# Residue substitutions in a nanobody modelled against a DUF1795 domain-containing protein

The target is a DUF1795 domain-containing protein from Pseudonocardiaceae; the sequence shown may be one domain of a longer protein.

Target sequence: MATTIPVPIEFSLPTGWQAAPPDEVGSPNVAFVALKPPAVNGFTSNITISGEVRPDVPLTDIADEALAKLQAEVAQMKVGKRSEHGTPENPGLTQAVRMLIVANGRQMDVAQLQVFLGMQDVRNPQQQAVLHLVLTADSDEFERVVSDFQQFIETVRPDTGAQNNNGGYR

The binder is a nanobody, a single antibody heavy-chain domain of 118 residues. Residues in both chains are numbered sequentially along the sequences shown, not by an antibody numbering scheme.

Starting nanobody sequence: EVQLVESGGGLVQPGGSLRLSCAASGYPVSRLITGWYRQAPGKGREFVAAILTSGKTFYADSVKGRFTISRDNSKNTVYLQMNSLRAEDTAVYYCAAAPATPNSDRYWGQGTQVTVSS

Predicted structure:
């Protein structure tokens, strides 16, 4: 079962990253997952993409909601740097989180970089879609893969004007 | 240091109501993102509802329309009004809060038991 993103997008995966079916890797509520093997300390680095329509909601509220929901899933959580960027029409927000999670009875120390991108429909400016693009990696691996994620983020763009979208969904 | 104390749990029949309170100390609740979470026996912890510093609220799908989170800044307290309770709402309910700023810790209360039973 695939979750859809409310605006068609294009992107390219960095070298070493492989798409995986969200249902089969335990992430059924996201539209897209990419993995970077091999696992480090039992955790495989991953990139996820999801999206929602959120009219008149600032990205800071959306980021705060994400933290509140994540807190249910983790034993401990620390919020790191948060940076706002972009324009009022296409805002961006990035935040870092470090957490202890429990999987298969084992505690794992992981870090996330969460990117929220607002996309305004030019034909209906009161409609705002928000993409959630998330890197999750073991804390020992995180610094090695963060540049991959940043390259990935730079490739993400709306698919405007064309019906042929070869890079957005699978 | 932020301290959170939950209260208001108890035994209630299906269809009944309870109001939980989360009293905060050591930090103004108006500057906290505060949420309610629950954990049933043998299950993982589940998000229930949250109120942001802006005052905006959001809810898990399973409780929308039945539960209402609110905040009273003068009492430094967050509430969860739970209506139309069902057996599956039986759990220990926890409040948790954090300042909305970077480099902040998250704080948990000790929990309050809610039991929905005939």
């Amino acid at each position: 079962m695939a979750t859809t993103i409310p605006v068609p997008i294009e992107f390219s995966l960095p070298t070493g990253w492989q798409a995986a079916p969200p249902d089969e890797v335990g992430s059924p509520n996201v539209a897209f997952v990419a993995l970077k093997p091999p696992a480090v300390n039992g955790f495989t680095s991953n990139i996820t993409i999801s999206g929602e329509v959120r009219p008149d909601v600032p990205l800071t509220d959306i980021a705060d909601e994400a933290l509140a929901k994540l807190q249910a899933e983790v034993a401990q959580m620390k919020v790191g740097k948060r940076s706002e960027h972009g324009t009022p029409e296409n805002p961006g927000l990035t935040q870092a989180v470090r957490m202890l999670i429990v999987a298969n009875g084992r505690q794992m120390d992981v870090a996330q970089l969460q990117v929220f991108l607002g996309m305004q429909d030019v034909r209906n400016p009161q409609q705002q879609a928000v993409l959630h693009l998330v890197l999750t990696a073991d804390s020992d691996e995180f610094e090695r893969v963060v540049s991959d994620f940043q390259q990935f983020i730079e490739t993400v763009r709306p698919d405007t004007g064309a019906q042929n979208n070869n890079g957005g969904y699978r | 240091e932020v301290q959170l104390v939950e209260s208001g749990g108890g035994l209630v029949q299906p269809g009944g109501s309870l109001r939980l309170s989360c009293a905060a100390s050591g930090y103004p609740v108006s500057r906290l993102i505060t949420g309610w979470y629950r954990q049933a026996p043998g299950k993982g912890r589940e998000f229930v509802a949250a109120i942001l510093t802006s005052g905006k609220t959001f809810y898990a799908d399973s409780v929308k329309g039945r539960f209402t989170i609110s905040r009273d800044n003068s009492k430094n307290t967050v509430y969860l009004q739970m209506n139309s309770l069902r057996a599956e709402d039986t759990a220990v309910y926890y409040c948790a809060a954090a300042p909305a700023t970077p480099n902040s810790d998250r704080y948990w209360g000790q929990g309050t038991q809610v039991t929905v039973s005939s």

Every structure, contact and outcome described here comes from a structure prediction model; no assay has tested any of these proteins.

The modelled site combines a helical face of the target with a neighbouring strand. The helical part carries the acidic residues D61, D64 and E65, followed by A68, K69, Q71 and A72. The strand, M77 to R82, is rich in basic residues: K78, K81 and R82. The site therefore offers an acidic side and a basic side, with small and uncharged residues between them.

In the starting model, three binder regions share this surface. From CDR1, I33 packs against D64. From CDR2, L52 lies against D61 and D64, K56 forms a salt bridge with D61, and F58 covers E65, A68 and K69. From CDR3, N103 pairs backbone to backbone with V79, while R106 packs on Q71 and M77. The framework also takes part: Y37 packs on A68, Q71 and A72 and hydrogen-bonds to the backbone of A68, R45 hydrogen-bonds to the backbone of Q71 and V74, F47 packs on A68 and K69, and W108 rests on Q71.

Each variant below carries one substitution and is compared with the running best at that point.

## 1. Variant D105T

The substitution D105T, in CDR3, is expected to give a weaker binder than the starting design. D105 makes only a light contact with the target's K78, and the model settles on no reliable placement for T105. A plausible reason is charge: threonine is neutral, so the acidic partner for a lysine is gone. The starting design remains the running best, with D105 in place.

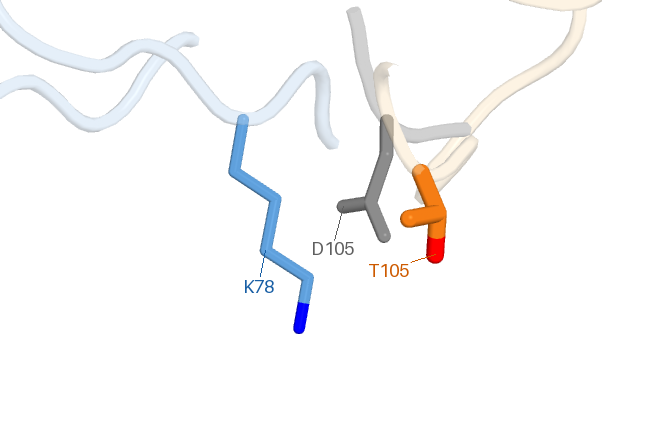
Close-up of D105T, with the old side chain in gray, the new one in orange and the target's K78 in blue. These views use one predicted model apiece and draw its polar contacts as dashes; some don't hold up in repeat predictions, and the text doesn't count them.

## 2. Variant L52F

L52F, in CDR2, comes out behind the starting design in the prediction. L52 packs against the target's D61 and D64 through a compact aliphatic side chain. Phenylalanine is also hydrophobic but bulkier and aromatic, and its pose is not predicted with confidence. Size may be the difficulty, though without a dependable pose this stays tentative. L52 is retained.

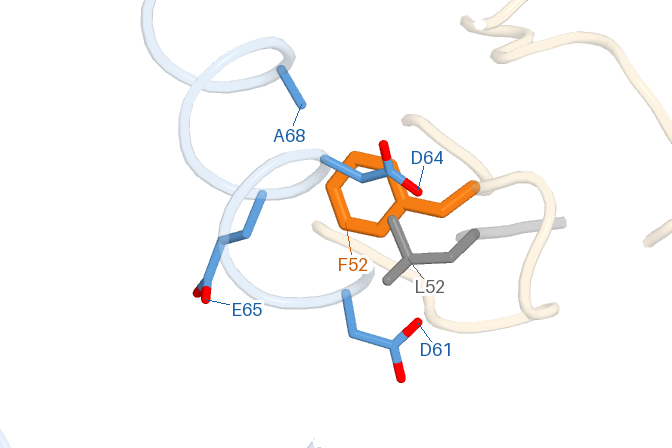
Close-up of L52F beside the target's D61, D64, E65 and A68.

## 3. Variant D105S

With D105S, the same CDR3 position receives a small polar residue, and the variant underperforms the starting design in silico. The light contact between D105 and the target's K78 has no trustworthy counterpart for S105. Serine, like threonine, is uncharged, so a missing negative charge near K78 would account for both results. D105 stays.

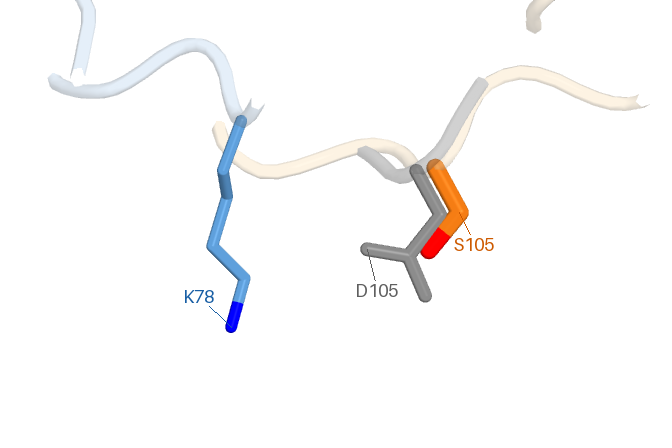
Close-up of D105S beside the target's K78.

## 4. Variant I33N

I33N, in CDR1, is predicted to be beneficial relative to the starting design. I33 packs on the target's D64, whereas N33 touches that residue only lightly. Elsewhere, the binder's K56 gains packing against D61. The likely reason is polarity: an amide should sit more comfortably beside a carboxylate than a purely hydrophobic side chain does. I33N is carried forward, and the design containing N33 becomes the running best.

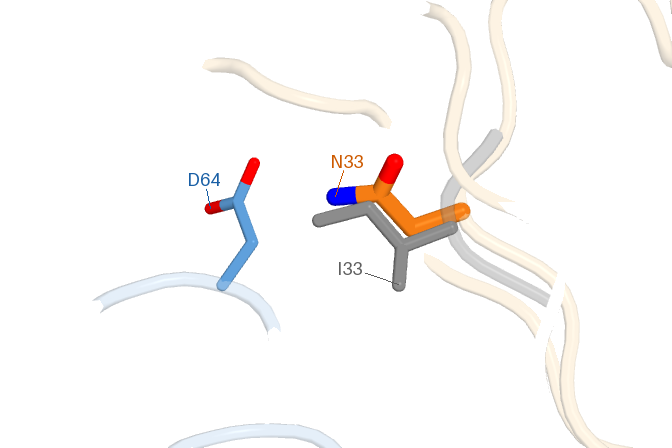
Close-up of I33N beside the target's D64.

## 5. Variant F58M

F58M, in CDR2, is predicted to be neutral: the variant is about level with the running best. F58 packs on the target's E65, and M58 keeps that contact while adding K69. The binder's S54 also gains a hydrogen bond to D61, but K56 now lies close to R54 of the target, placing two positive charges near each other. These mixed changes may offset one another. F58 is kept.

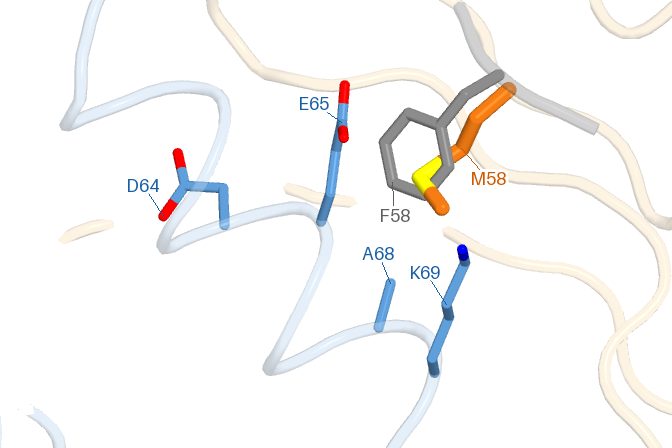
Close-up of F58M beside the target's D64, E65, A68 and K69.

## 6. Variant D105A

D105A is expected to reduce affinity by a large margin. In the running best, which carries N33, D105 is modelled in a salt bridge with the target's K78. Alanine can offer neither charge nor hydrogen bonding from its side chain, and no confident pose emerges for the variant. Loss of the acidic group is the simplest explanation, and it agrees with the threonine and serine results. D105 is retained.

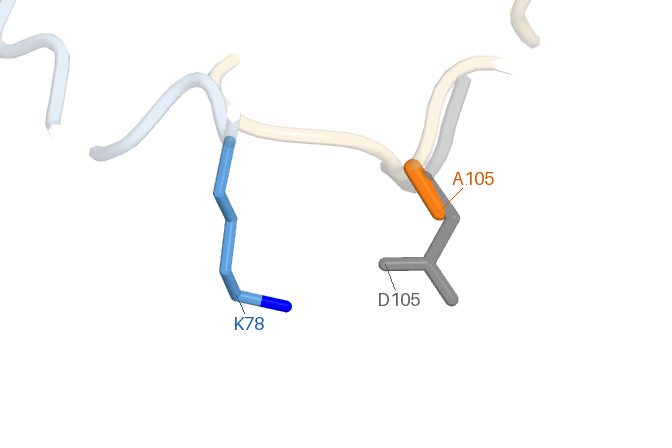
Close-up of D105A, with the variant laid onto the earlier design's pose, beside the target's K78.

## 7. Variant N103Q

N103Q, in CDR3, falls far behind the running best in the prediction. N103 uses its own backbone to hydrogen-bond to the target's K78 and to pair with the backbone of V79. Glutamine carries the same amide on a longer side chain, yet the model gives no reliable pose for it. The extra length may disturb the close backbone pairing along this strand. N103 stays in the running best.

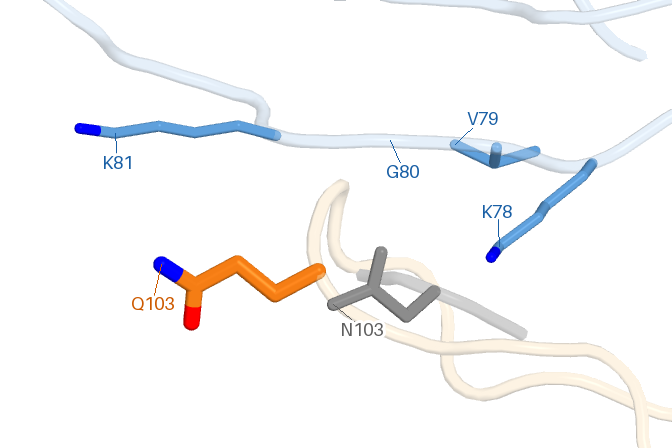
Close-up of N103Q beside the target's K78, V79, G80 and K81.

## 8. Variant S54Y

S54Y, in CDR2, is predicted to be strongly deleterious. S54 is a small residue that only grazes the target's D61. Tyrosine is far larger, and the prediction offers no dependable arrangement for it. Bulk is the probable problem at a place where a small side chain already sits near the target. S54 is unchanged.

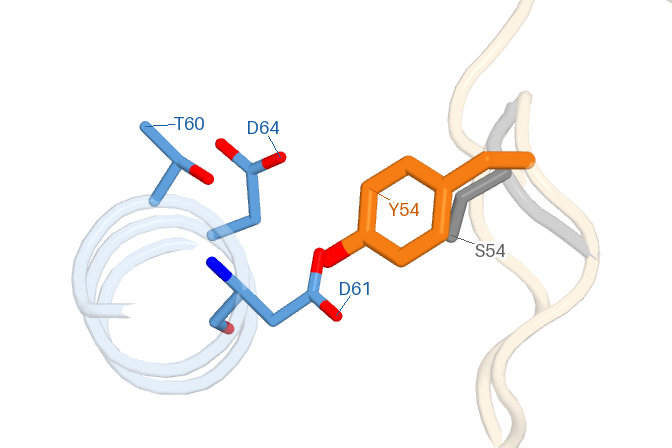
Close-up of S54Y, with the variant laid onto the earlier design's pose, beside the target's T60, D61 and D64.

## 9. Variant K56P

K56P, also in CDR2, is expected to be a much weaker binder than the running best. K56 both packs on the target's D61 and forms a salt bridge with it. Proline has no charge to replace that interaction, and the variant has no confident pose. Proline also restricts the backbone, so lost charge and altered loop shape cannot be told apart here. K56 is retained.

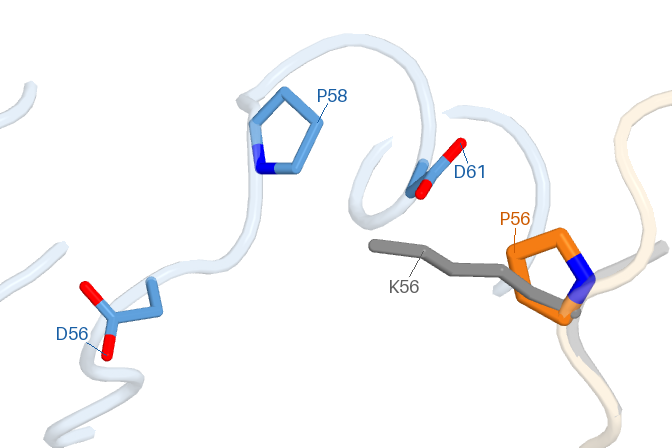
Close-up of K56P, with the variant laid onto the earlier design's pose, beside the target's D56, P58 and D61.

## 10. Variant L52R

L52R markedly underperforms the running best in silico. L52 packs on D61 and D64, two acidic target residues, so a positive charge might look favourable on paper. No reliable pose supports such a pairing. One inference is that this position values a compact hydrophobic side chain more than charge, which also fits the earlier phenylalanine result. L52 remains.

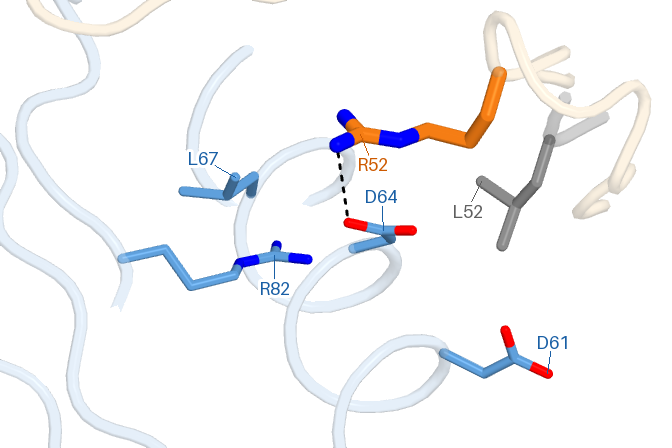
Close-up of L52R beside the target's D61, D64, L67 and R82.

## 11. Variant F58Y

F58Y is predicted to be strongly deleterious. F58 packs on the target's E65, and tyrosine differs from phenylalanine only by a hydroxyl group, yet the model finds no confident pose for Y58. The added polar group may be poorly accommodated here; methionine, which lacks one, is predicted to be neutral. F58 is kept.

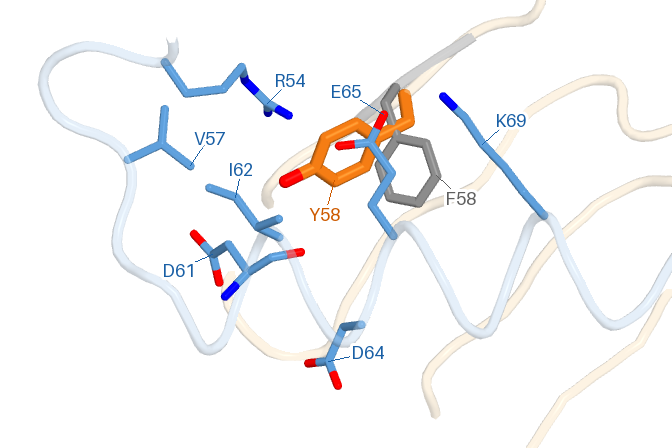
Close-up of F58Y, with the variant laid onto the earlier design's pose, beside the target's R54, V57, D61, I62, D64, E65 and K69.

## 12. Variant N103D

N103D outperforms the running best in silico. D103 keeps the backbone pairing with the target's V79 but loses the backbone hydrogen bond to K78. Elsewhere, N33 gains a hydrogen bond to D64, while K56 loses its packing on D61 and R106 its packing on Q71. The contact changes alone do not explain the gain. Aspartate does place a negative charge near a basic strand without the added length of glutamine, which may help. N103D is carried forward alongside I33N.

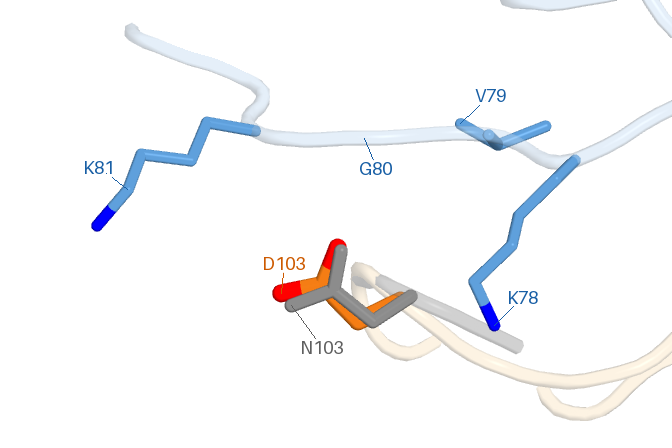
Close-up of N103D beside the target's K78, V79, G80 and K81.

## 13. Variant A50M

A50M, at the start of CDR2, is expected to reduce affinity greatly. A50 makes a slight contact with the target's A68. Methionine is much longer, and no trustworthy pose is found for it. Limited room between two small alanines is a reasonable inference. A50 stays.

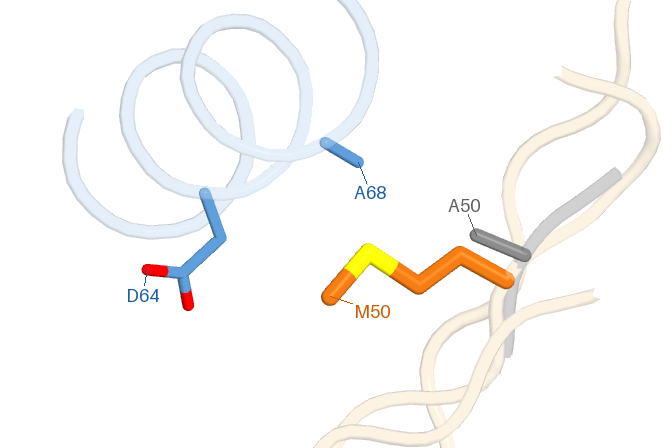
Close-up of A50M beside the target's D64 and A68.

## 14. Variant L52K

L52K comes out far behind the running best in the prediction. L52 packs on D61 and D64 as before, and K52 has no confident pose. Lysine, like arginine, brings a positive charge towards acidic residues without any predicted benefit, again suggesting that hydrophobic character matters more at this position. L52 is retained.

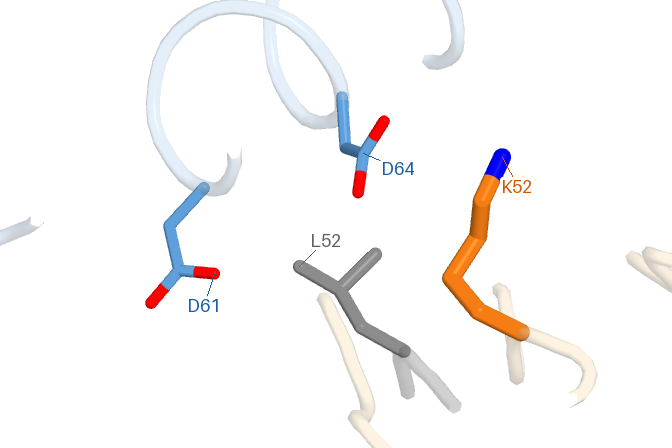
Close-up of L52K beside the target's D61 and D64.

## 15. Variant S104M

S104M, in CDR3, is predicted to be deleterious, by a clear but not extreme margin. Neither S104 nor M104 holds a steady contact with the target, so the interface offers no explanation for the result. S104 is kept.

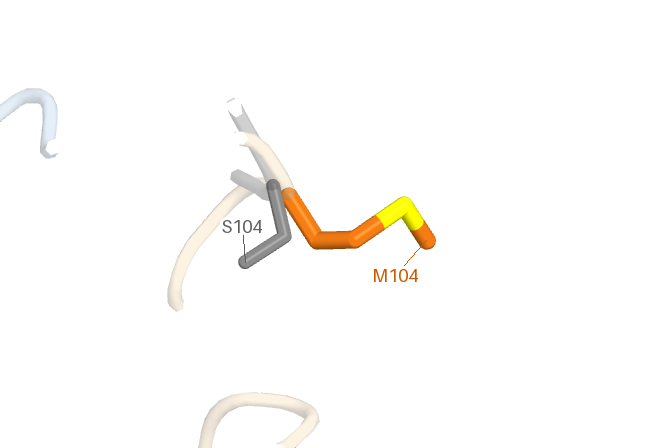
Close-up of S104M, where no target residue is close enough to be drawn.

## 16. Variant F58V

F58V is expected to be a stronger binder than the running best. F58 packs on the target's E65 and A68; V58 keeps E65 but gives up A68. In exchange, N33 packs on D64 and K56 packs on D61. A smaller aliphatic side chain may let its neighbours sit closer to the acidic residues. F58V is carried forward with I33N and N103D.

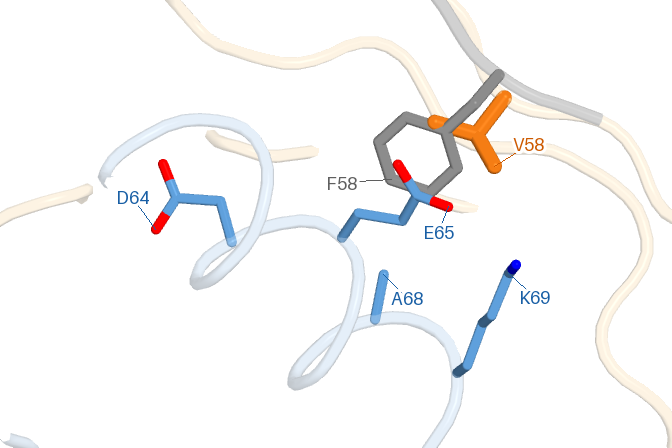
Close-up of F58V beside the target's D64, E65, A68 and K69.

## Final design

The overall best is the design carrying I33N, N103D and F58V, and it is predicted to be a far stronger binder than the starting nanobody.

Final nanobody sequence: EVQLVESGGGLVQPGGSLRLSCAASGYPVSRLNTGWYRQAPGKGREFVAAILTSGKTVYADSVKGRFTISRDNSKNTVYLQMNSLRAEDTAVYYCAAAPATPDSDRYWGQGTQVTVSS

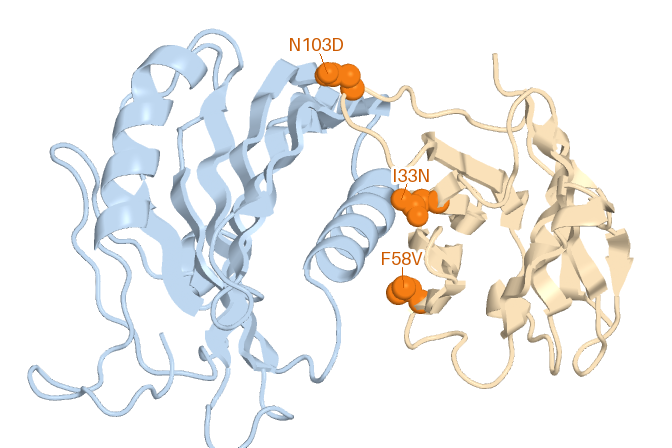
The whole final complex, with the target in pale blue, the binder in pale orange and the side chains that differ from the start as orange spheres.

Its interface is modelled with confidence. N33 packs on and hydrogen-bonds to D64, S54 hydrogen-bonds to D61, and D103 keeps its backbone pairing with V79. R106 hydrogen-bonds to Q71 and packs on M77. One blemish remains: K56 packs on D61 but also lies close to the like-charged R54.

## What this target wants from a binder

Facing the acidic helix, the predictions favor a polar, uncharged side chain at position 33, where asparagine comes out ahead of isoleucine beside D64. Position 52 calls for leucine: phenylalanine, arginine and lysine all fall behind, so neither aromatic bulk nor positive charge is favored there, even next to D61 and D64. Position 56 is best left as lysine, although proline is the only alternative examined and changes more than charge.

Position 58 favors a hydrophobic side chain without a hydroxyl. Valine is predicted to be better than phenylalanine, methionine is level with phenylalanine, and tyrosine is strongly disfavored. Positions 50 and 54 appear to need small residues, on the evidence of one large replacement at each.

Facing the basic strand, position 105 should stay acidic, since threonine, serine and alanine all lose ground near K78. Position 103 favors aspartate over asparagine and disfavors the longer glutamine, with the backbone pairing to V79 preserved. Serine at 104 is also preferred to methionine, for reasons the contacts do not reveal.

The framework residues Y37, F47 and W108 supply steady packing on A68, K69, Q71 and A72 in both the starting and final models, but no substitution tests them, so their importance is inferred from contacts alone. Overall, the predictions favor compact or polar side chains towards the acidic helix and negative charge towards the basic strand, and they caution against adding bulk in CDR2.